Mutation trials on a minibinder against a YbjN domain-containing protein

The target was a YbjN domain-containing protein from Cyanophyceae.

Target sequence: MTLDPIAPTLAPDSEASLELGLNPIEIIEAVISGLDQSGNPLVNHSDDSSIWKFTYGSATVFVQLTGIGADSTITTWSPVLNLPVANPPGLYEKLLELNWLTTLEARFAIFEHQVMILTSRTLAEIGPGEIARGITIVANLADDYDDALQAEFPAA

Starting binder sequence: QFKGLLEIVKGKDVKKFIELLKEGRKSENPEKYYEDLINALKKLIDEVGDKDIELRERLKSLLEITVVIYEFSVLPKNERGSYASFLLNR

This is the structural model for those sequences.
């Protein structure tokens, strides 16, 4: 495989790309459309936020964009395991190990009685590649680990 | 095989470009398809140059998106380096 990494000369700095190239909504929708396997990804737009839902393998993935302009925040998440589990300390140790070894800029976390895989970034000083990475990495990690974590850590 | 690419990118609706990405994932050789698409985008960026800055920046955005999808959804998942390995190579 002879794929070159994105080089500085081929990619503008992140602020110029978001001002002149695709806007963040266009980027998000392009990535989701390229990843989605349901054939029917969903979106809801409100006054100050948009939320998308799509399917990637076994995973359900959500993307939320809040705010306008460079101060906007993009958050991508997918639930992978419901709590409680029979062996909570074992789960916590496993999640911490995975966060070191496998998740790159994403992370496992607990929210509202679920284990999530997520990333969250402000759009300031990031470009289309970083937006695409956040969505793609969460989708892949959720698909990679949801069945494995559910099998290793059965419900209490 | 990407003769209509410029007209697709000039449009305001990115959905036509996304259909190319979906076709590539279903092709008989996805790695070669994506490599050819990436090279086609690079060639268009060079040809547009300073003649149309807005179009060039749209092409660069699409190139960045395509590379990420290729690296993280077309290449085997176990070929990505661990985070610890990534730190050691900085």
């Amino acid at each position: 495989m002879t794929l070159d990494p994105i080089a500085p000369t081929l990619a503008p700095d992140s602020e110029a790309s978001l001002e002149l190239g695709l806007n963040p909504i266009e980027i998000i929708e392009a990535v989701i459309s390229g990843l989605d396997q349901s054939g029917n990804p969903l979106v809801n737009h409100s006054d100050d936020s948009s939320i998308w839902k799509f399917t990637y393998g076994s995973a359900t993935v959500f993307v939320q964009l809040t705010g306008i302009g460079a101060d906007s925040t993009i958050t991508t998440w997918s639930p992978v395991l419901n709590l409680p589990v029979a062996n909570p300390p074992g789960l916590y140790e496993k999640l911490l190990e995975l966060n070191w070894l496998t998740t790159l800029e994403a992370r496992f976390a607990i929210f509202e009685h679920q284990v999530m895989i997520l990333t969250s970034r402000t759009l300031a000083e990031i470009g289309p590649g970083e937006i695409a990475r956040g969505i793609t990495i969460v989708a892949n990690l959720a698909d990679d680990y949801d069945d494995a974590l559910q099998a290793e850590f059965p419900a209490a | 095989q990407f003769k209509g690419l410029l007209e697709i990118v000039k449009g305001k609706d990115v959905k036509k470009f996304i259909e190319l990405l979906k076709e590539g994932r279903k092709s008989e050789n996805p790695e070669k398809y994506y490599e050819d698409l990436i090279n086609a985008l690079k060639k268009l960026i060079d040809e547009v140059g300073d003649k149309d800055i807005e179009l060039r920046e749209r092409l660069k955005s699409l190139l960045e998106i395509t590379v990420v999808i290729y690296e993280f959804s077309v290449l085997p998942k176990n070929e990505r380096g661990s985070y610890a390995s990534f730190l050691l190579n900085r």

All structures and binding outcomes here are computed predictions, and none was checked by experiment.

Trial 1 introduced R58P and L75V into the starting design, the first reference, and gave a predicted loss. Binder R58, in helix 4, had grazed target L20, G21, L22 and E26, whereas proline rested against L20 alone. Loop position 75 made no lasting contact in either form, and binder F72 lost its contact with target R133 and its backbone hydrogen bond to N140. Proline may have disturbed the helix, although the mutations were not separated. Both were dropped.

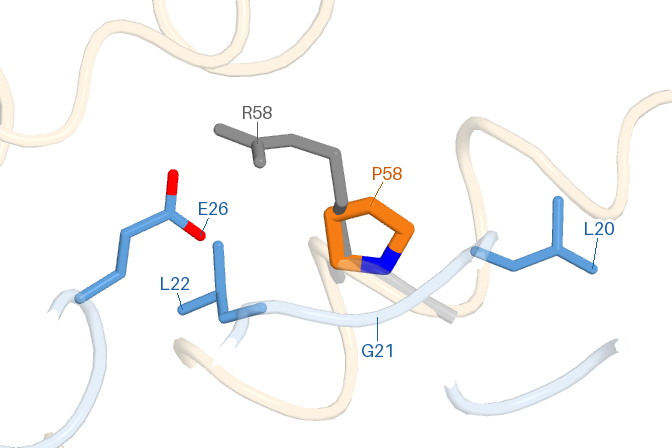
R58P beside target L20, G21, L22 and E26, with the old side chain gray, the new one orange and target residues blue. In every panel, a dashed line is a polar contact in that particular model; some don't hold up in repeat predictions, and the text doesn't count them.

Trial 2, R58L, left predicted binding about the same and was not kept. Leucine settled against target L22 in place of arginine's several glancing contacts, suggesting that the positive charge was dispensable here.

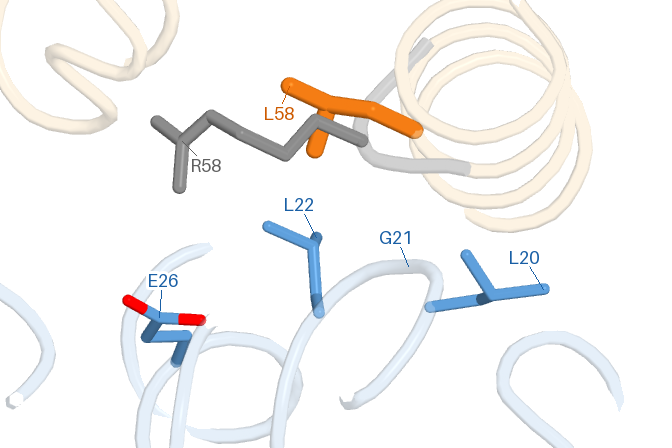
R58L with target L20, G21, L22 and E26.

In trial 3, R80N produced a better predicted binder and became the reference. The arginine, in a binder loop, had only brushed target N140, and asparagine had no lasting contact with the target. The contacts did not explain the gain.

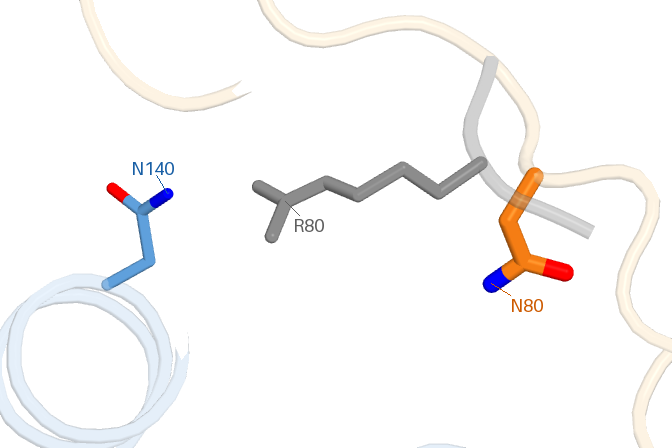
R80N with target N140.

Trial 4 tested K12R, with no appreciable change in predicted binding. Both positively charged side chains reached only the fringe of target E26 from this binder loop. The reference kept its lysine.

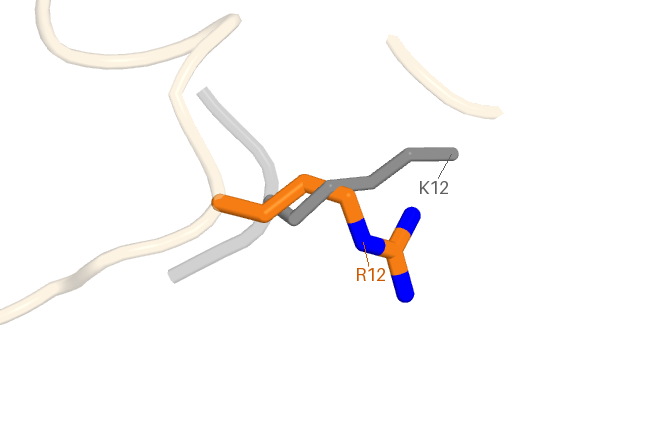
K12R, with no target residue near enough to be drawn.

V14Y, in trial 5, was predicted to be neutral and was set aside. Tyrosine in binder helix 2 lay against target L22 and E26, as valine had, so the larger ring found no new partner. Elsewhere, binder K77 lost its close packing against target D144.

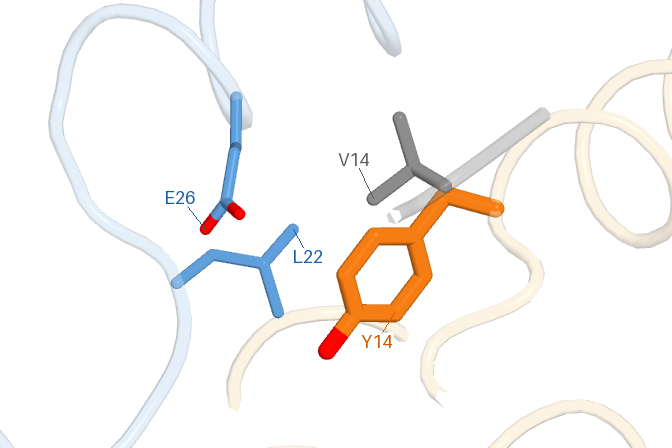
V14Y with target L22 and E26.

Trial 6 combined R25A and E54K and was predicted to diminish binding. In binder helix 2, R25 had lightly touched target G34, Q37 and Y56, while alanine only just reached G34. In helix 4, K54 made fuller contact with target L20 than glutamate had. Binder K22 gained contact with target S33, and binder R58 left target G21. Either the shortened side chain or the charge reversal could have been responsible, and neither was retained.

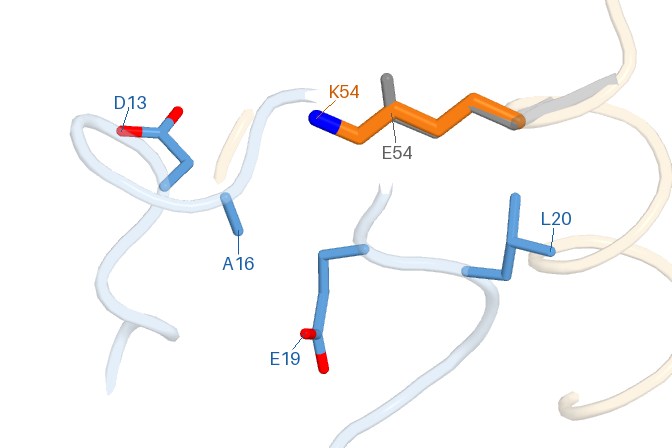
E54K with target D13, A16, E19 and L20.

Trial 7, L87I, made little difference to predicted binding. Leucine in this binder loop had no persistent target contact, and its isomer merely skimmed target L101. Neighboring binder F86 came against target L104 without evident benefit, and the reference stood.

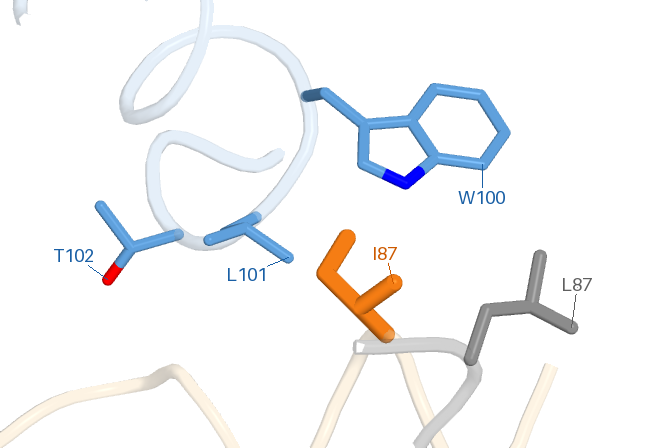
L87I with target W100, L101 and T102, the old binder overlaid on the new pose.

With E57M in trial 8, predicted binding stayed level. Methionine in binder helix 4 lay against target L20, as glutamate had. Binder I18 and I69 gained contacts with target E29 and G34, respectively, but binder S61 lost its hydrogen bond to the backbone of target L22. These changes may have offset each other. The mutation was not adopted.

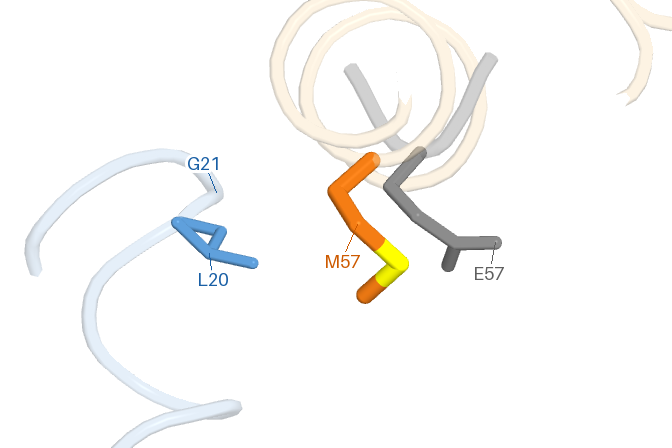
E57M with target L20 and G21.

Trial 9, V68M, yielded a poorer predicted binder. Valine in binder helix 4 had fitted against A132, R133 and T136 of a target helix. Methionine kept the first two but exchanged T136 for G129. A compact, branched side chain probably suited this close approach of helices better than a long, flexible one, and valine stayed.

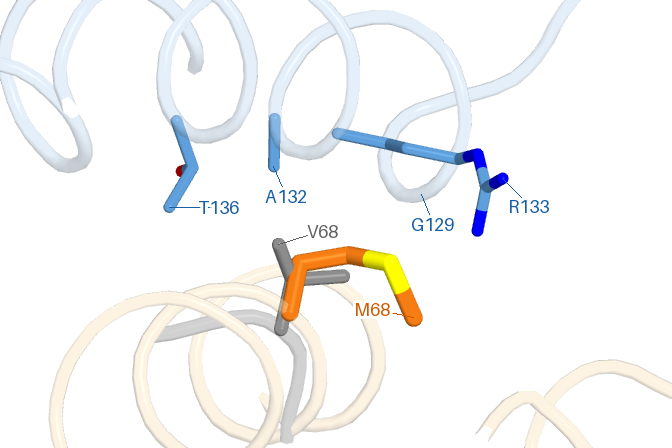
V68M with target G129, A132, R133 and T136.

In trial 10, S85Y brought neither a predicted gain nor a loss. Neither serine nor the much larger tyrosine engaged the target consistently from this binder loop. The reference was unchanged.

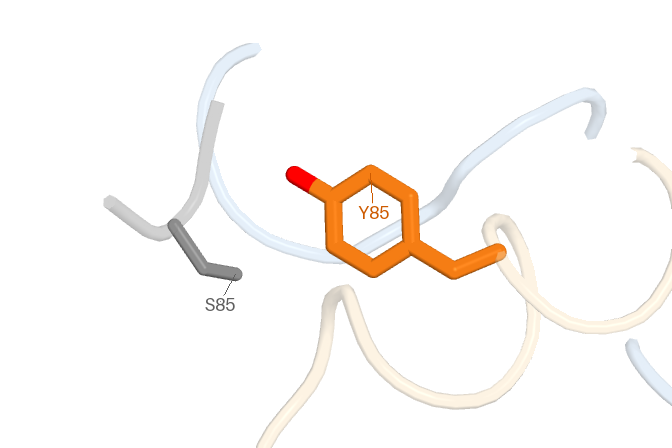
S85Y, with the old binder overlaid on the new pose and no target residue near enough to be drawn.

Trial 11 tested I18R and gave a large predicted gain. Isoleucine in binder helix 2 had contacted target A30 and S33. Arginine preserved both contacts and extended to target E29, forming a salt bridge, while binder L21 came against target A30. Arginine's hydrocarbon stem plausibly stood in for isoleucine while its charged tip complemented the acidic neighbor. This design, carrying R80N and I18R, became the reference.

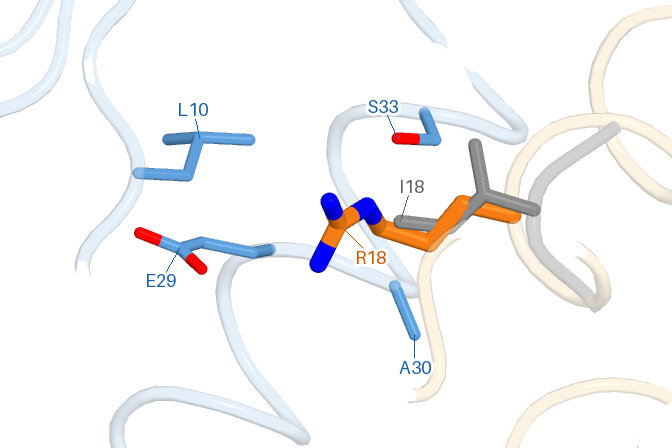
I18R with target L10, E29, A30 and S33.

Trial 12 paired S61F with Y83S, and the result was a large predicted loss. Binder S61, in helix 4, had sat against target L22 and P128 and hydrogen-bonded to the L22 backbone, while binder loop residue Y83 had contacted target N140. The mutant could not be placed reliably on the target, so its contacts were unknown. Phenylalanine cannot make serine's side-chain hydrogen bond and may have been too bulky, but removing the tyrosine ring could also have mattered. Both mutations were discarded.

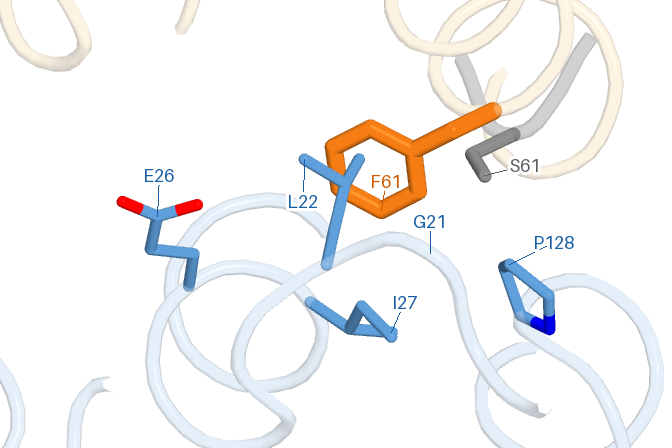
S61F with target G21, L22, E26, I27 and P128.

S73A, in trial 13, left predicted binding essentially unchanged and was not carried forward. Serine in binder helix 4 had hydrogen-bonded to target Y56, and alanine made a nonpolar contact with the same residue. Binder R58 also regained contact with target G21. The hydrogen bond appeared to be replaceable.

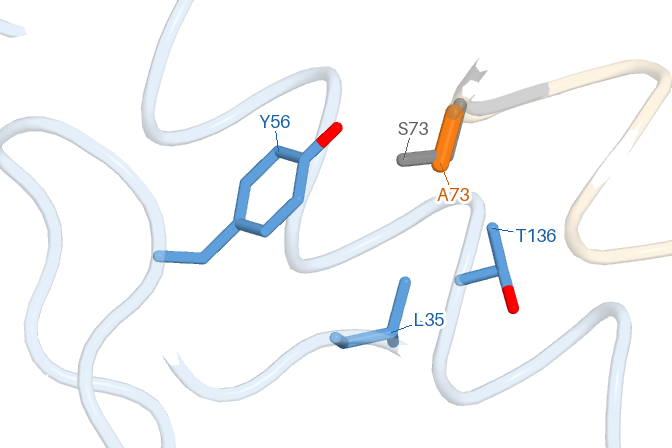
S73A with target L35, Y56 and T136.

Trial 14, D13Y with E57R, was predicted to diminish binding sharply. Binder loop position 13 went from no lasting contact to a faint one with target E26. Binder position 57 shifted from target L20 to L18, and binder S61 lost its hydrogen bond to target L22. That bond had also vanished with the neutral E57M, so its loss alone seemed an insufficient explanation. Leaving L20, reversing the charge or altering the loop might each have contributed. Neither mutation was kept.

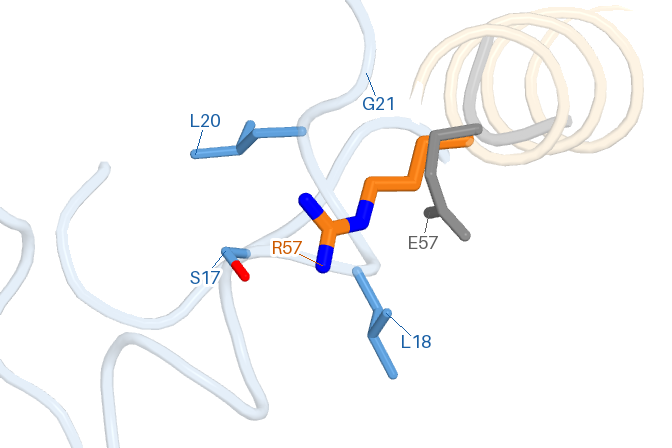
E57R with target S17, L18, L20 and G21.

Trial 15 combined V14Y with L55V and was predicted to boost binding, so both were kept. In this reference, binder V14 only grazed target L22 and E26, and tyrosine made fuller contact with both. Position 55, in binder helix 4, had no persistent target contact before or after. Binder R25 settled against target G34, while the salt bridge from binder R18 to target E29 was lost. Because V14Y alone had been neutral in trial 5, the gain could have reflected the new R18 background, an indirect effect of L55V, or the two together.

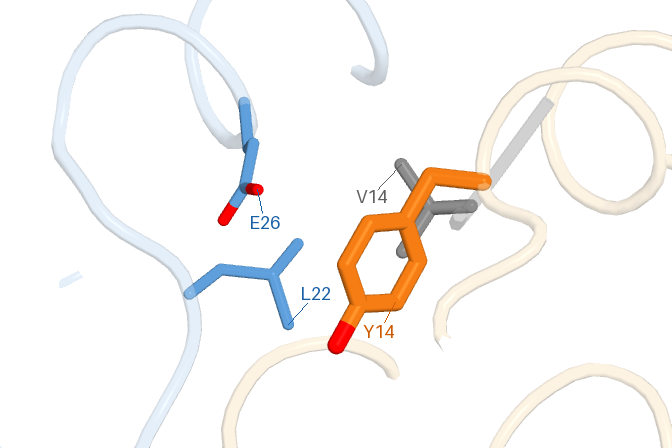
V14Y beside target L22 and E26.

The best design overall carried V14Y, I18R, L55V and R80N, and was a far better predicted binder than the start.

Final binder sequence: QFKGLLEIVKGKDYKKFRELLKEGRKSENPEKYYEDLINALKKLIDEVGDKDIEVRERLKSLLEITVVIYEFSVLPKNENGSYASFLLNR

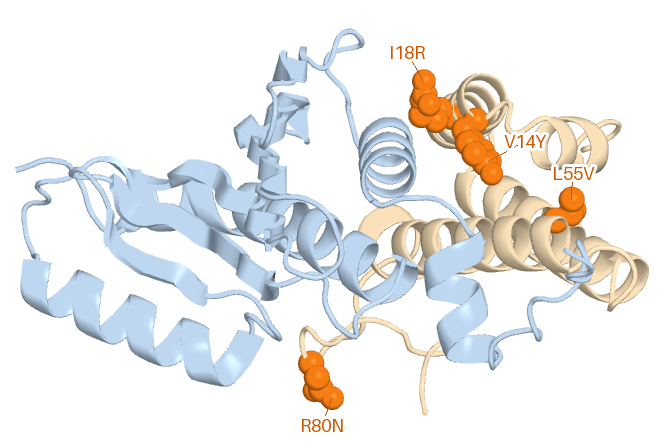
The final complex, with the target pale blue, the binder pale orange and side chains that differ from the start as orange spheres.

The predictions favored an interface built on binder helices 2 and 4. In helix 2, the clearest preference was for arginine over isoleucine at position 18, a long, positive side chain spanning target E29, A30 and S33, although its salt bridge did not persist. Binder L21, K22 and R25 continued along target A30, S33 and G34. The aromatic binder Y14 covered target L22 and E26, but its own contribution remained uncertain.

In helix 4, the favored design placed hydrophobic L62, I65 and I69 against target L22, I27, A30, V31 and G34, and aromatic F72 against target R133 and I137. Binder E64 hydrogen-bonded to the backbone of target G129. None of these positions was varied. Among those that were, position 68 favored compact valine, 73 accepted small serine or alanine beside target Y56, and 57 accepted glutamate or methionine against target L20. The small, polar binder S61 bonded to the backbone of target L22. Beyond the helix, binder K77 formed a salt bridge with target D144, and binder Y83 met target L104 and N140.

The predictions argued against methionine at binder position 68. Less certainly, because each came with a second mutation, they also disfavored proline at 58, a bulky ring at 61, positive charge at 54 or 57, and shortening R25 or Y83. Loop mutations with little target contact mostly left predicted binding unchanged when tried alone, with R80N the unexplained exception.